# Side-chain swaps in a nanobody against a CBS domain-containing protein

The target is a CBS domain-containing protein from Gammaproteobacteria.

Target sequence: MITNPQTAADIMTSDVISVRPTTTIAQARALMNTHSIRHLPVVDEGDRFVGVVTQKAMLAEILRITDQFGIQGVASQTEQRPVSEILGKDVETIQPQLSLVEAGKFFLECKHGSLPVLEDGRLVGILTSADFVKLSVALLERA

Starting nanobody, numbered sequentially along the chain: EVQLVESGGGLVQAGGSLRLSCVASGISKGMEFAAWYRQPPGNERDWVATILNNVIFYADSVKGRFTVSRDNAKNTLYLQMNSLEPEDTATYYCWDVGRGIWGQGTLVTVSS

Backbone model:
Amino acid sequence: MITNPQTAADIMTSDVISVRPTTTIAQARALMNTHSIRHLPVVDEGDRFVGVVTQKAMLAEILRITDQFGIQGVASQTEQRPVSEILGKDVETIQPQLSLVEAGKFFLECKHGSLPVLEDGRLVGILTSADFVKLSVALLERA
Amino acid sequence: EVQLVESGGGLVQAGGSLRLSCVASGISKGMEFAAWYRQPPGNERDWVATILNNVIFYADSVKGRFTVSRDNAKNTLYLQMNSLEPEDTATYYCWDVGRGIWGQGTLVTVSS
């Protein structure tokens, strides 16, 4: 039982929905919609972190497909294309032990809405700027 | 549609214990950001405890006596209340803070 949060591990989401690099764009889109998530971590067979598929990258790719194949071609193309084609290359990650002060500064300084949390290269959680809003609400209720 | 249903309230003597449950229906992911509140008769709702992912916060008045836990497989939030005092008499509500949804409440009466 943690009552005084200090690190990313304390407030991060630990039960992270993730996919494989070979997961199709259609499957990833469905997962994002079903779970109302905007960032989908990608892990390999050994649960090692490979990258993140963002809603922004997903929508950009669908627009490109629409331009090339028309709206009628979107379903077939997204069912064939793996998410490895749209992975972000500049993904910042953090360790579970990173202080919440440092993580908060990161969100204030950067444009990213989420930070994958890695331990020895394995995905163990995800921390978001929304988690800080939730933490603020919880702390204000306690005061 | 998401609904929260509390249960486990009742009449108990001072010093006794009760375990409240809050079952969430219509959700695909567990109750990651949720809280217990209580409303004593004739008074406003008071905050009791909040769970946010891996951390739990308690009001000073219940710390050490009340324990929050959850079972994400059952979409259920629990409040174990020990060493109950007459001042704990209230209708207890669970609140899914992330979704903004309240349960209907369950009455706890602690007699002296």

All structures and outcomes here were computed rather than measured, with each effect judged by comparing predicted interfaces.

## Trial 1: Ile56→Val

The binder's Ile56, in CDR2, packed against target Met1 and shared a backbone hydrogen bond with target Ile2. With Ile56→Val in place, the binder was predicted to outperform the starting design and became the running best.

Valine kept both contacts, while binder Asn54 lost a backbone hydrogen bond to target Asp10. The contacts did not explain the gain.

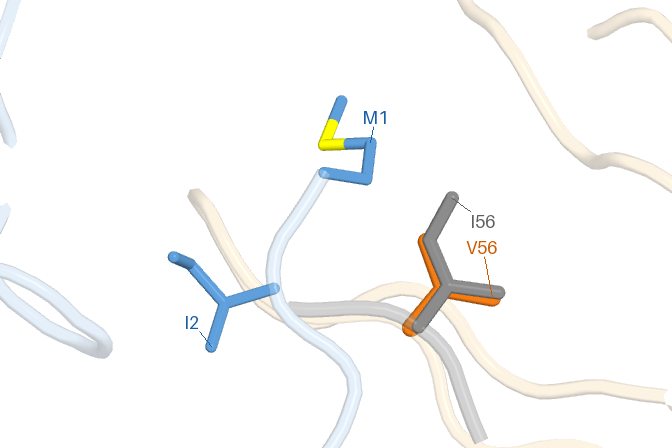
Ile56→Val beside target Met1 and Ile2, with the old side chain gray, the new one orange and target residues blue. These views use one predicted model apiece and draw its polar contacts as dashes; the text follows the consensus of the predictions, so the two can differ.

## Trial 2: Phe57→Met

The binder's Phe57, in CDR2, touched target Pro5 and the helical residues Leu135, Ala138, Leu139 and Arg142. Versus the running best, Phe57→Met was predicted to bind worse, so phenylalanine stayed.

The variant could not be placed confidently on the target. A slender, flexible methionine probably could not cover this largely hydrophobic patch as a flat ring did.

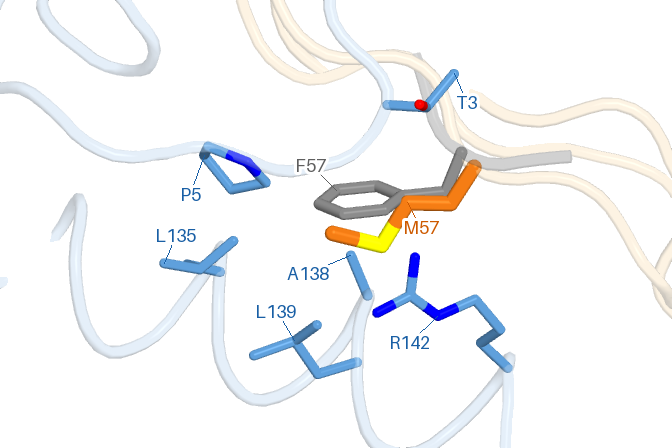
Phe57→Met with target Pro5, Leu135, Ala138, Leu139 and Arg142.

## Trial 3: Val55→His

The binder's Val55, in CDR2, rested on Ile2, Thr3 and Pro5 in the target's N-terminal loop. When Val55→His was tried, modelled binding dropped, and the swap was set aside.

Histidine kept the Pro5 contact and hydrogen-bonded to the backbone of target Thr3, while its own backbone bonded to that of target Asp10. The bulk or polarity of the ring may have cost more than these bonds returned.

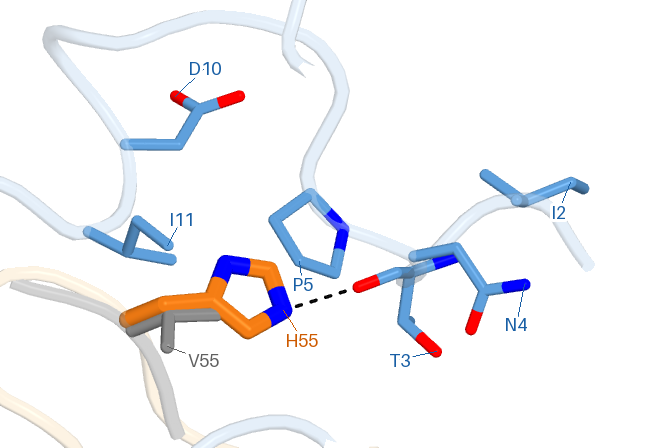
Val55→His among target Ile2, Thr3, Pro5 and Asp10.

## Trial 4: Val55→Ala

This swap shortened the same binder valine, which lay against target Ile2, Thr3 and Pro5. The takeaway for Val55→Ala was that predicted binding improved, and it joined Val56 in the running best.

Alanine packed only on target Pro5 and made the backbone bond to Asp10. Binder Asn54 gained packing on target Asp10, while binder Tyr37 lost packing on target Glu141. Histidine had made the same backbone bond, so the likelier advantage was a small side chain that let the loop settle comfortably.

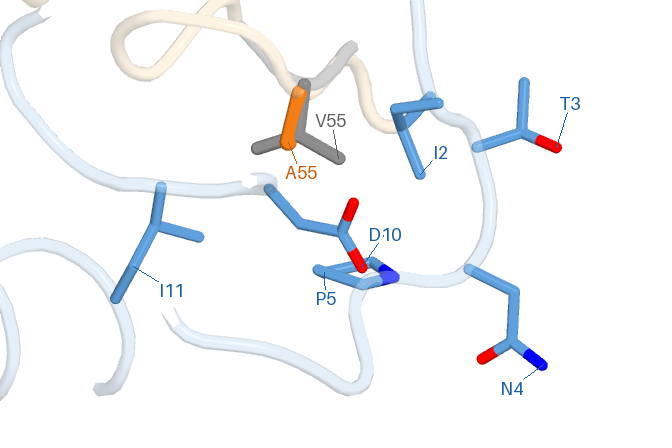
Val55→Ala among target Ile2, Thr3, Pro5 and Asp10.

## Trial 5: Val56→Phe

The binder's Val56 now touched target Met1 and Thr3, with its backbone bonded to Ile2. The call for Val56→Phe was that predicted binding went down, so valine remained.

Phenylalanine retained the Met1 and Ile2 contacts but lost Thr3. Binder Ile51 also lost its packing on target Met1, and binder Asn54 its backbone bond to target Ile2. The large ring probably disturbed how CDR2 lay along the target's N-terminus.

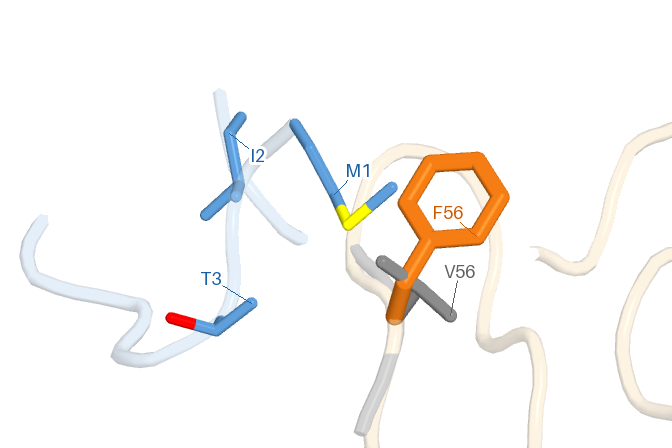
Val56→Phe beside target Met1, Ile2 and Thr3.

## Trial 6: Val56→Met

Here an unbranched chain replaced binder Val56, the neighbor of target Met1, Ile2 and Thr3. The computed verdict on Val56→Met was a greatly impaired binder, and it was discarded.

Methionine only grazed those three residues, and binder Ile51 and Asn54 again lost their contacts with the target's N-terminus. Hydrophobicity alone was apparently insufficient. Valine and isoleucine branch at the beta carbon, which favors an extended backbone and may have supported pairing with target Ile2.

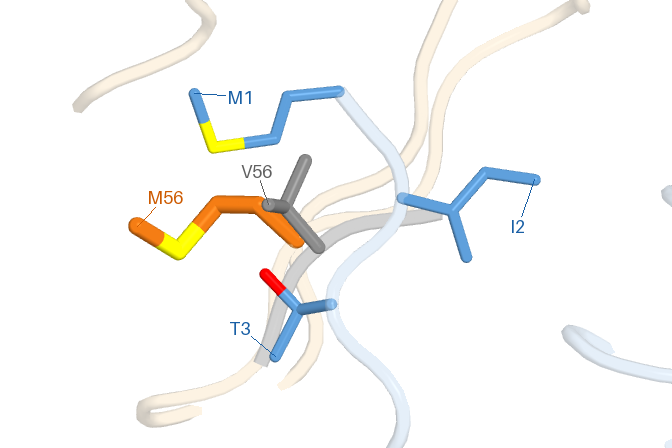
Val56→Met beside target Met1, Ile2 and Thr3.

## Trial 7: Val97→Tyr

The binder's Val97, in CDR3, had no consistent contact with the target. With Val97→Tyr in place, the binder was predicted to surpass the running best, and the swap was carried forward alongside Ala55 and Val56.

Tyrosine packed on target Val137 and hydrogen-bonded to Glu141, one helical turn away. It seemed well suited to this pair, offering a ring for the nonpolar residue and a hydroxyl for the carboxylate.

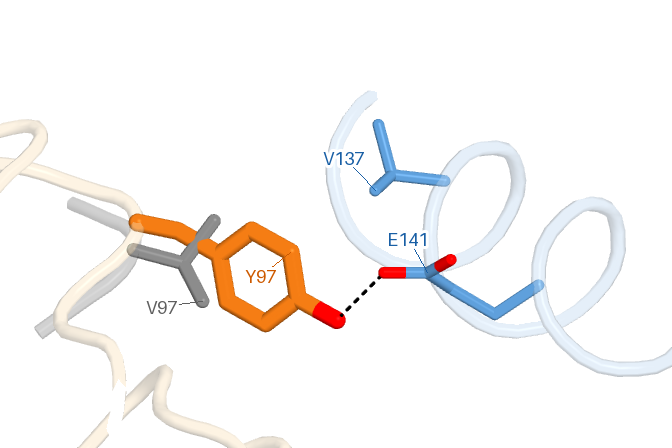
Val97→Tyr with target Val137 and Glu141.

## Trial 8: Tyr58→Leu

The binder's Tyr58, in CDR2, only brushed target Thr3 and Arg142. Versus the running best, Tyr58→Leu was expected to bind about equally well, and tyrosine was kept.

Leucine made just a glancing contact with target Arg142, and binder Lys63 came near that similarly charged residue. This peripheral position probably contributed little with either side chain.

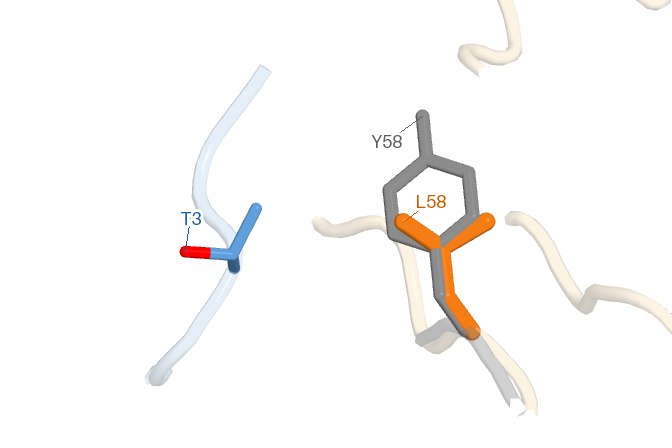
Tyr58→Leu near target Thr3.

## Trial 9: Val56→Thr

In the running best, binder Val56 packed on target Met1 and paired its backbone with Ile2. When Val56→Thr was tried, binding fell in the model, leaving valine in place.

Threonine preserved both contacts, although binder Thr50 lost its packing on target Ala138. Threonine has nearly valine's shape but exchanges a methyl for a hydroxyl, so the result suggested that the position needed nonpolar character as well as branching.

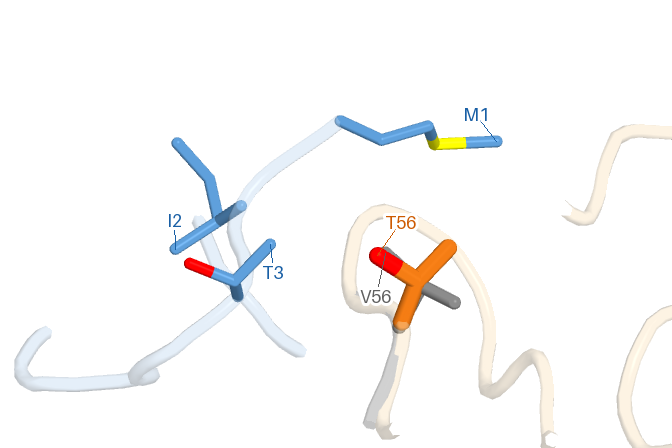
Val56→Thr beside target Met1, Ile2 and Thr3.

## Trial 10: Leu52→Tyr

The binder's Leu52, in CDR2, sat against Lys134 and Leu135 on the target's C-terminal helix. The takeaway for Leu52→Tyr was that predicted binding deteriorated, so leucine was retained.

Tyrosine packed on target Ile11, Asp131 and Lys134 and hydrogen-bonded to Asp131, but left Leu135. Binder Asn53 traded packing on target Met12 for a bond to its backbone, and binder Asn54 lost its bond to target Ser14. The new contacts probably did not repay the lost leucine pairing and the disturbance nearby.

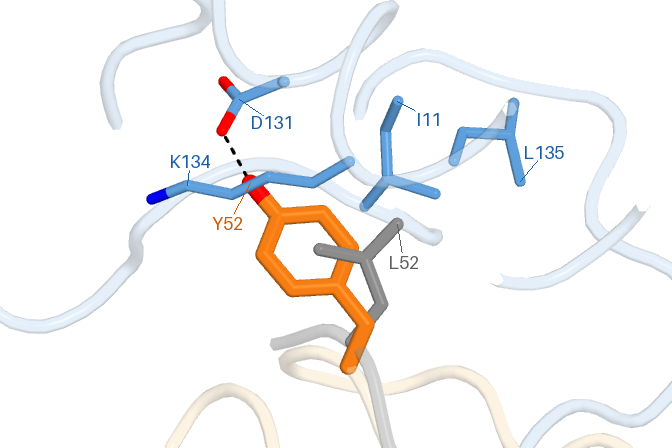
Leu52→Tyr with target Ile11, Asp131, Lys134 and Leu135.

## Trial 11: Val56→Asn

This swap put an amide at binder position 56, where valine contacted target Met1 and the backbone of Ile2. The call for Val56→Asn was that modelled binding went down, and it was not adopted.

Asparagine held no stable contact. Binder Thr50 and Ile51 lost their packing on target Ala138 and Met1, respectively, and binder Asn54 switched its backbone pairing from target Ile2 to Asp10. Being polar and lacking a beta branch, asparagine had neither property that seemed to favor valine.

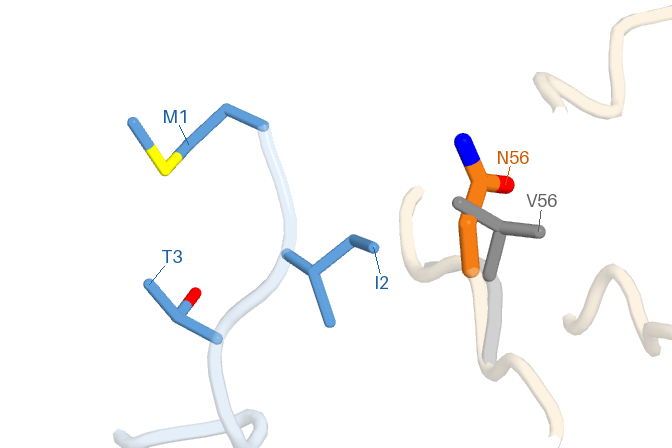
Val56→Asn beside target Met1, Ile2 and Thr3.

## Trial 12: Asn53→Leu

The binder's Asn53, in CDR2, hydrogen-bonded to the backbone of target Ile11 and packed on Ile11 and Met12. The predicted verdict on Asn53→Leu was a severely impaired binder, so asparagine stayed.

No reliable binding arrangement emerged. Leucine is similar in size, but its side chain cannot hydrogen-bond, so it may have left a target backbone group covered and without a partner.

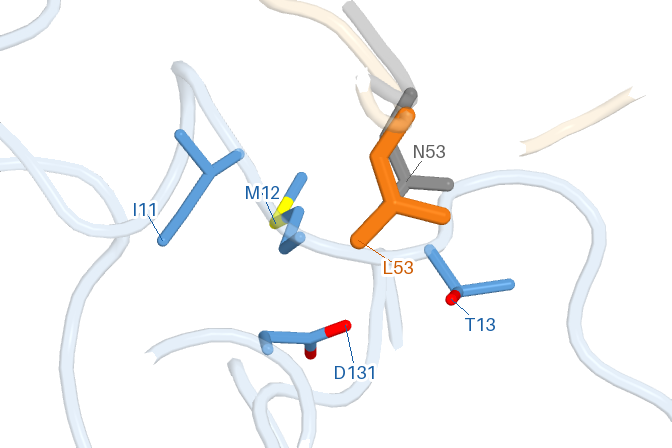
Asn53→Leu, overlaid on the earlier design's pose, with target Ile11, Met12, Thr13 and Asp131.

## Trial 13: Leu52→Glu

This swap introduced a negative charge where binder Leu52 packed on target Lys134 and Leu135. With Leu52→Glu in place, the binder was predicted to fall far short of the running best, which stayed unchanged.

The model found no trustworthy placement. A nearby lysine might seem to invite a salt bridge, but lysine also has a long hydrocarbon stem. A carboxylate probably fitted poorly against that stem and target Leu135, with the acidic Asp131 close by.

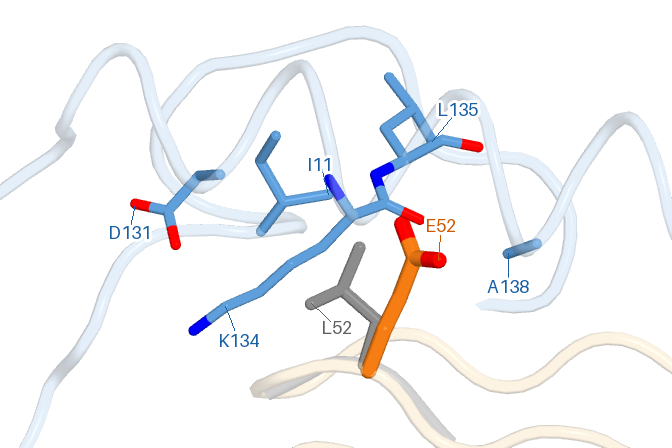
Leu52→Glu, overlaid on the earlier design's pose, with target Ile11, Asp131, Lys134, Leu135 and Ala138.

## Trial 14: Phe33→Arg

The binder's Phe33, in CDR1, lay against target Lys134 and Val137. Versus the running best, Phe33→Arg was predicted to bind much worse and was dropped.

The bound arrangement was too uncertain to assign contacts. Arginine likely sacrificed the ring's hydrophobic packing while bringing a positive charge close to the target's lysine.

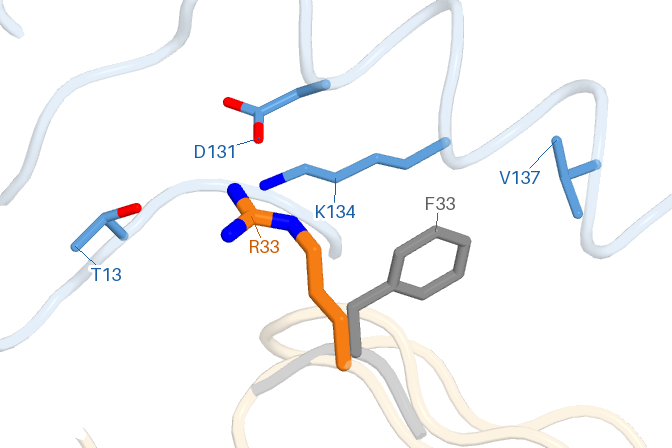
Phe33→Arg, overlaid on the earlier design's pose, with target Thr13, Asp131, Lys134 and Val137.

## Trial 15: Asn54→Arg

The binder's Asn54, in CDR2, paired its backbone with target Ile2 and hydrogen-bonded to Ser14 and the backbones of Ala9 and Met12. When Asn54→Arg was tried, modelled binding held roughly steady, and asparagine was kept.

Arginine gave up the three side-chain bonds but retained the Ile2 pairing and added packing and a backbone bond with target Asp10. Binder Asn53 picked up a bond to the backbone of target Met12. These gains plausibly balanced the losses.

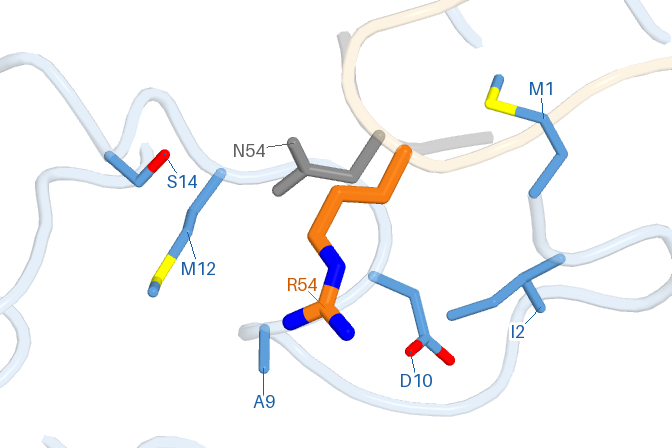
Asn54→Arg with target Ile2, Ala9, Asp10, Met12 and Ser14.

## Trial 16: Tyr97→Ile

The binder's Tyr97 packed on target Val137 and hydrogen-bonded to Glu141. The takeaway for Tyr97→Ile was that predicted binding weakened, so tyrosine remained.

Like the original valine, isoleucine made no lasting contact, and binder Thr50 lost its packing on target Ala138. Both aliphatic residues probably lacked the necessary reach, and neither offered a hydroxyl.

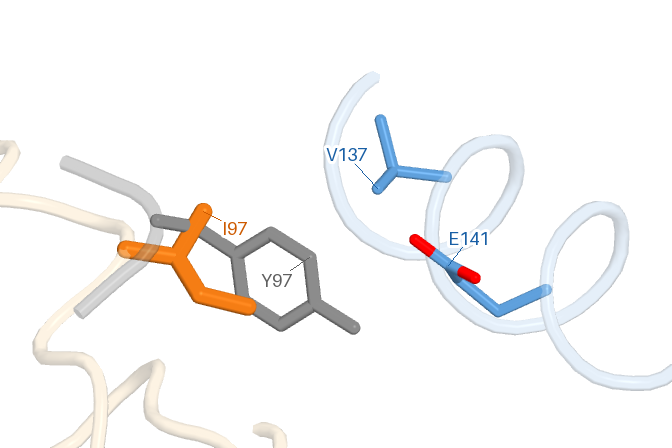
Tyr97→Ile with target Val137 and Glu141.

## The overall best design

The best design came from trial 7 and combined Val55→Ala + Ile56→Val + Val97→Tyr. It was predicted to bind far better than the starting nanobody, with moderate confidence in the modelled interface.

Final sequence: EVQLVESGGGLVQAGGSLRLSCVASGISKGMEFAAWYRQPPGNERDWVATILNNAVFYADSVKGRFTVSRDNAKNTLYLQMNSLEPEDTATYYCWDYGRGIWGQGTLVTVSS

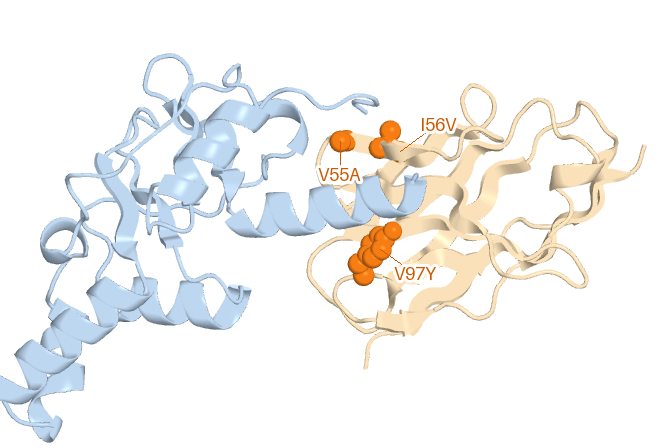
The final complex, with the target pale blue, the binder pale orange and side chains that differ from the start as orange spheres.

## What this target wants from a binder

Along the target's N-terminal stretch, the predictions favored a compact CDR2 with backbone bonds to Ile2 and Asp10. That meant a small alanine at binder position 55, a nonpolar, beta-branched valine at 56, and an asparagine at 53 to bond with the backbone of target Ile11. Binder position 54 tolerated arginine, and 58 tolerated leucine.

On the target's C-terminal helix, the predictions favored hydrophobic packing from binder Phe33, Leu52 and Phe57, with Tyr97 reaching target Val137 and Glu141. The binder's framework residues Tyr37 and Trp47 also met target Glu141, though neither was varied.

The predictions argued most strongly against arginine at binder position 33, glutamate at 52, leucine at 53 and methionine at 56. They also disfavored the rings tried at 52, 55 and 56, polar residues at 56, methionine at 57 and short aliphatic residues at 97. In these models, a side chain's fit to its surroundings appeared to matter more than adding hydrogen bonds.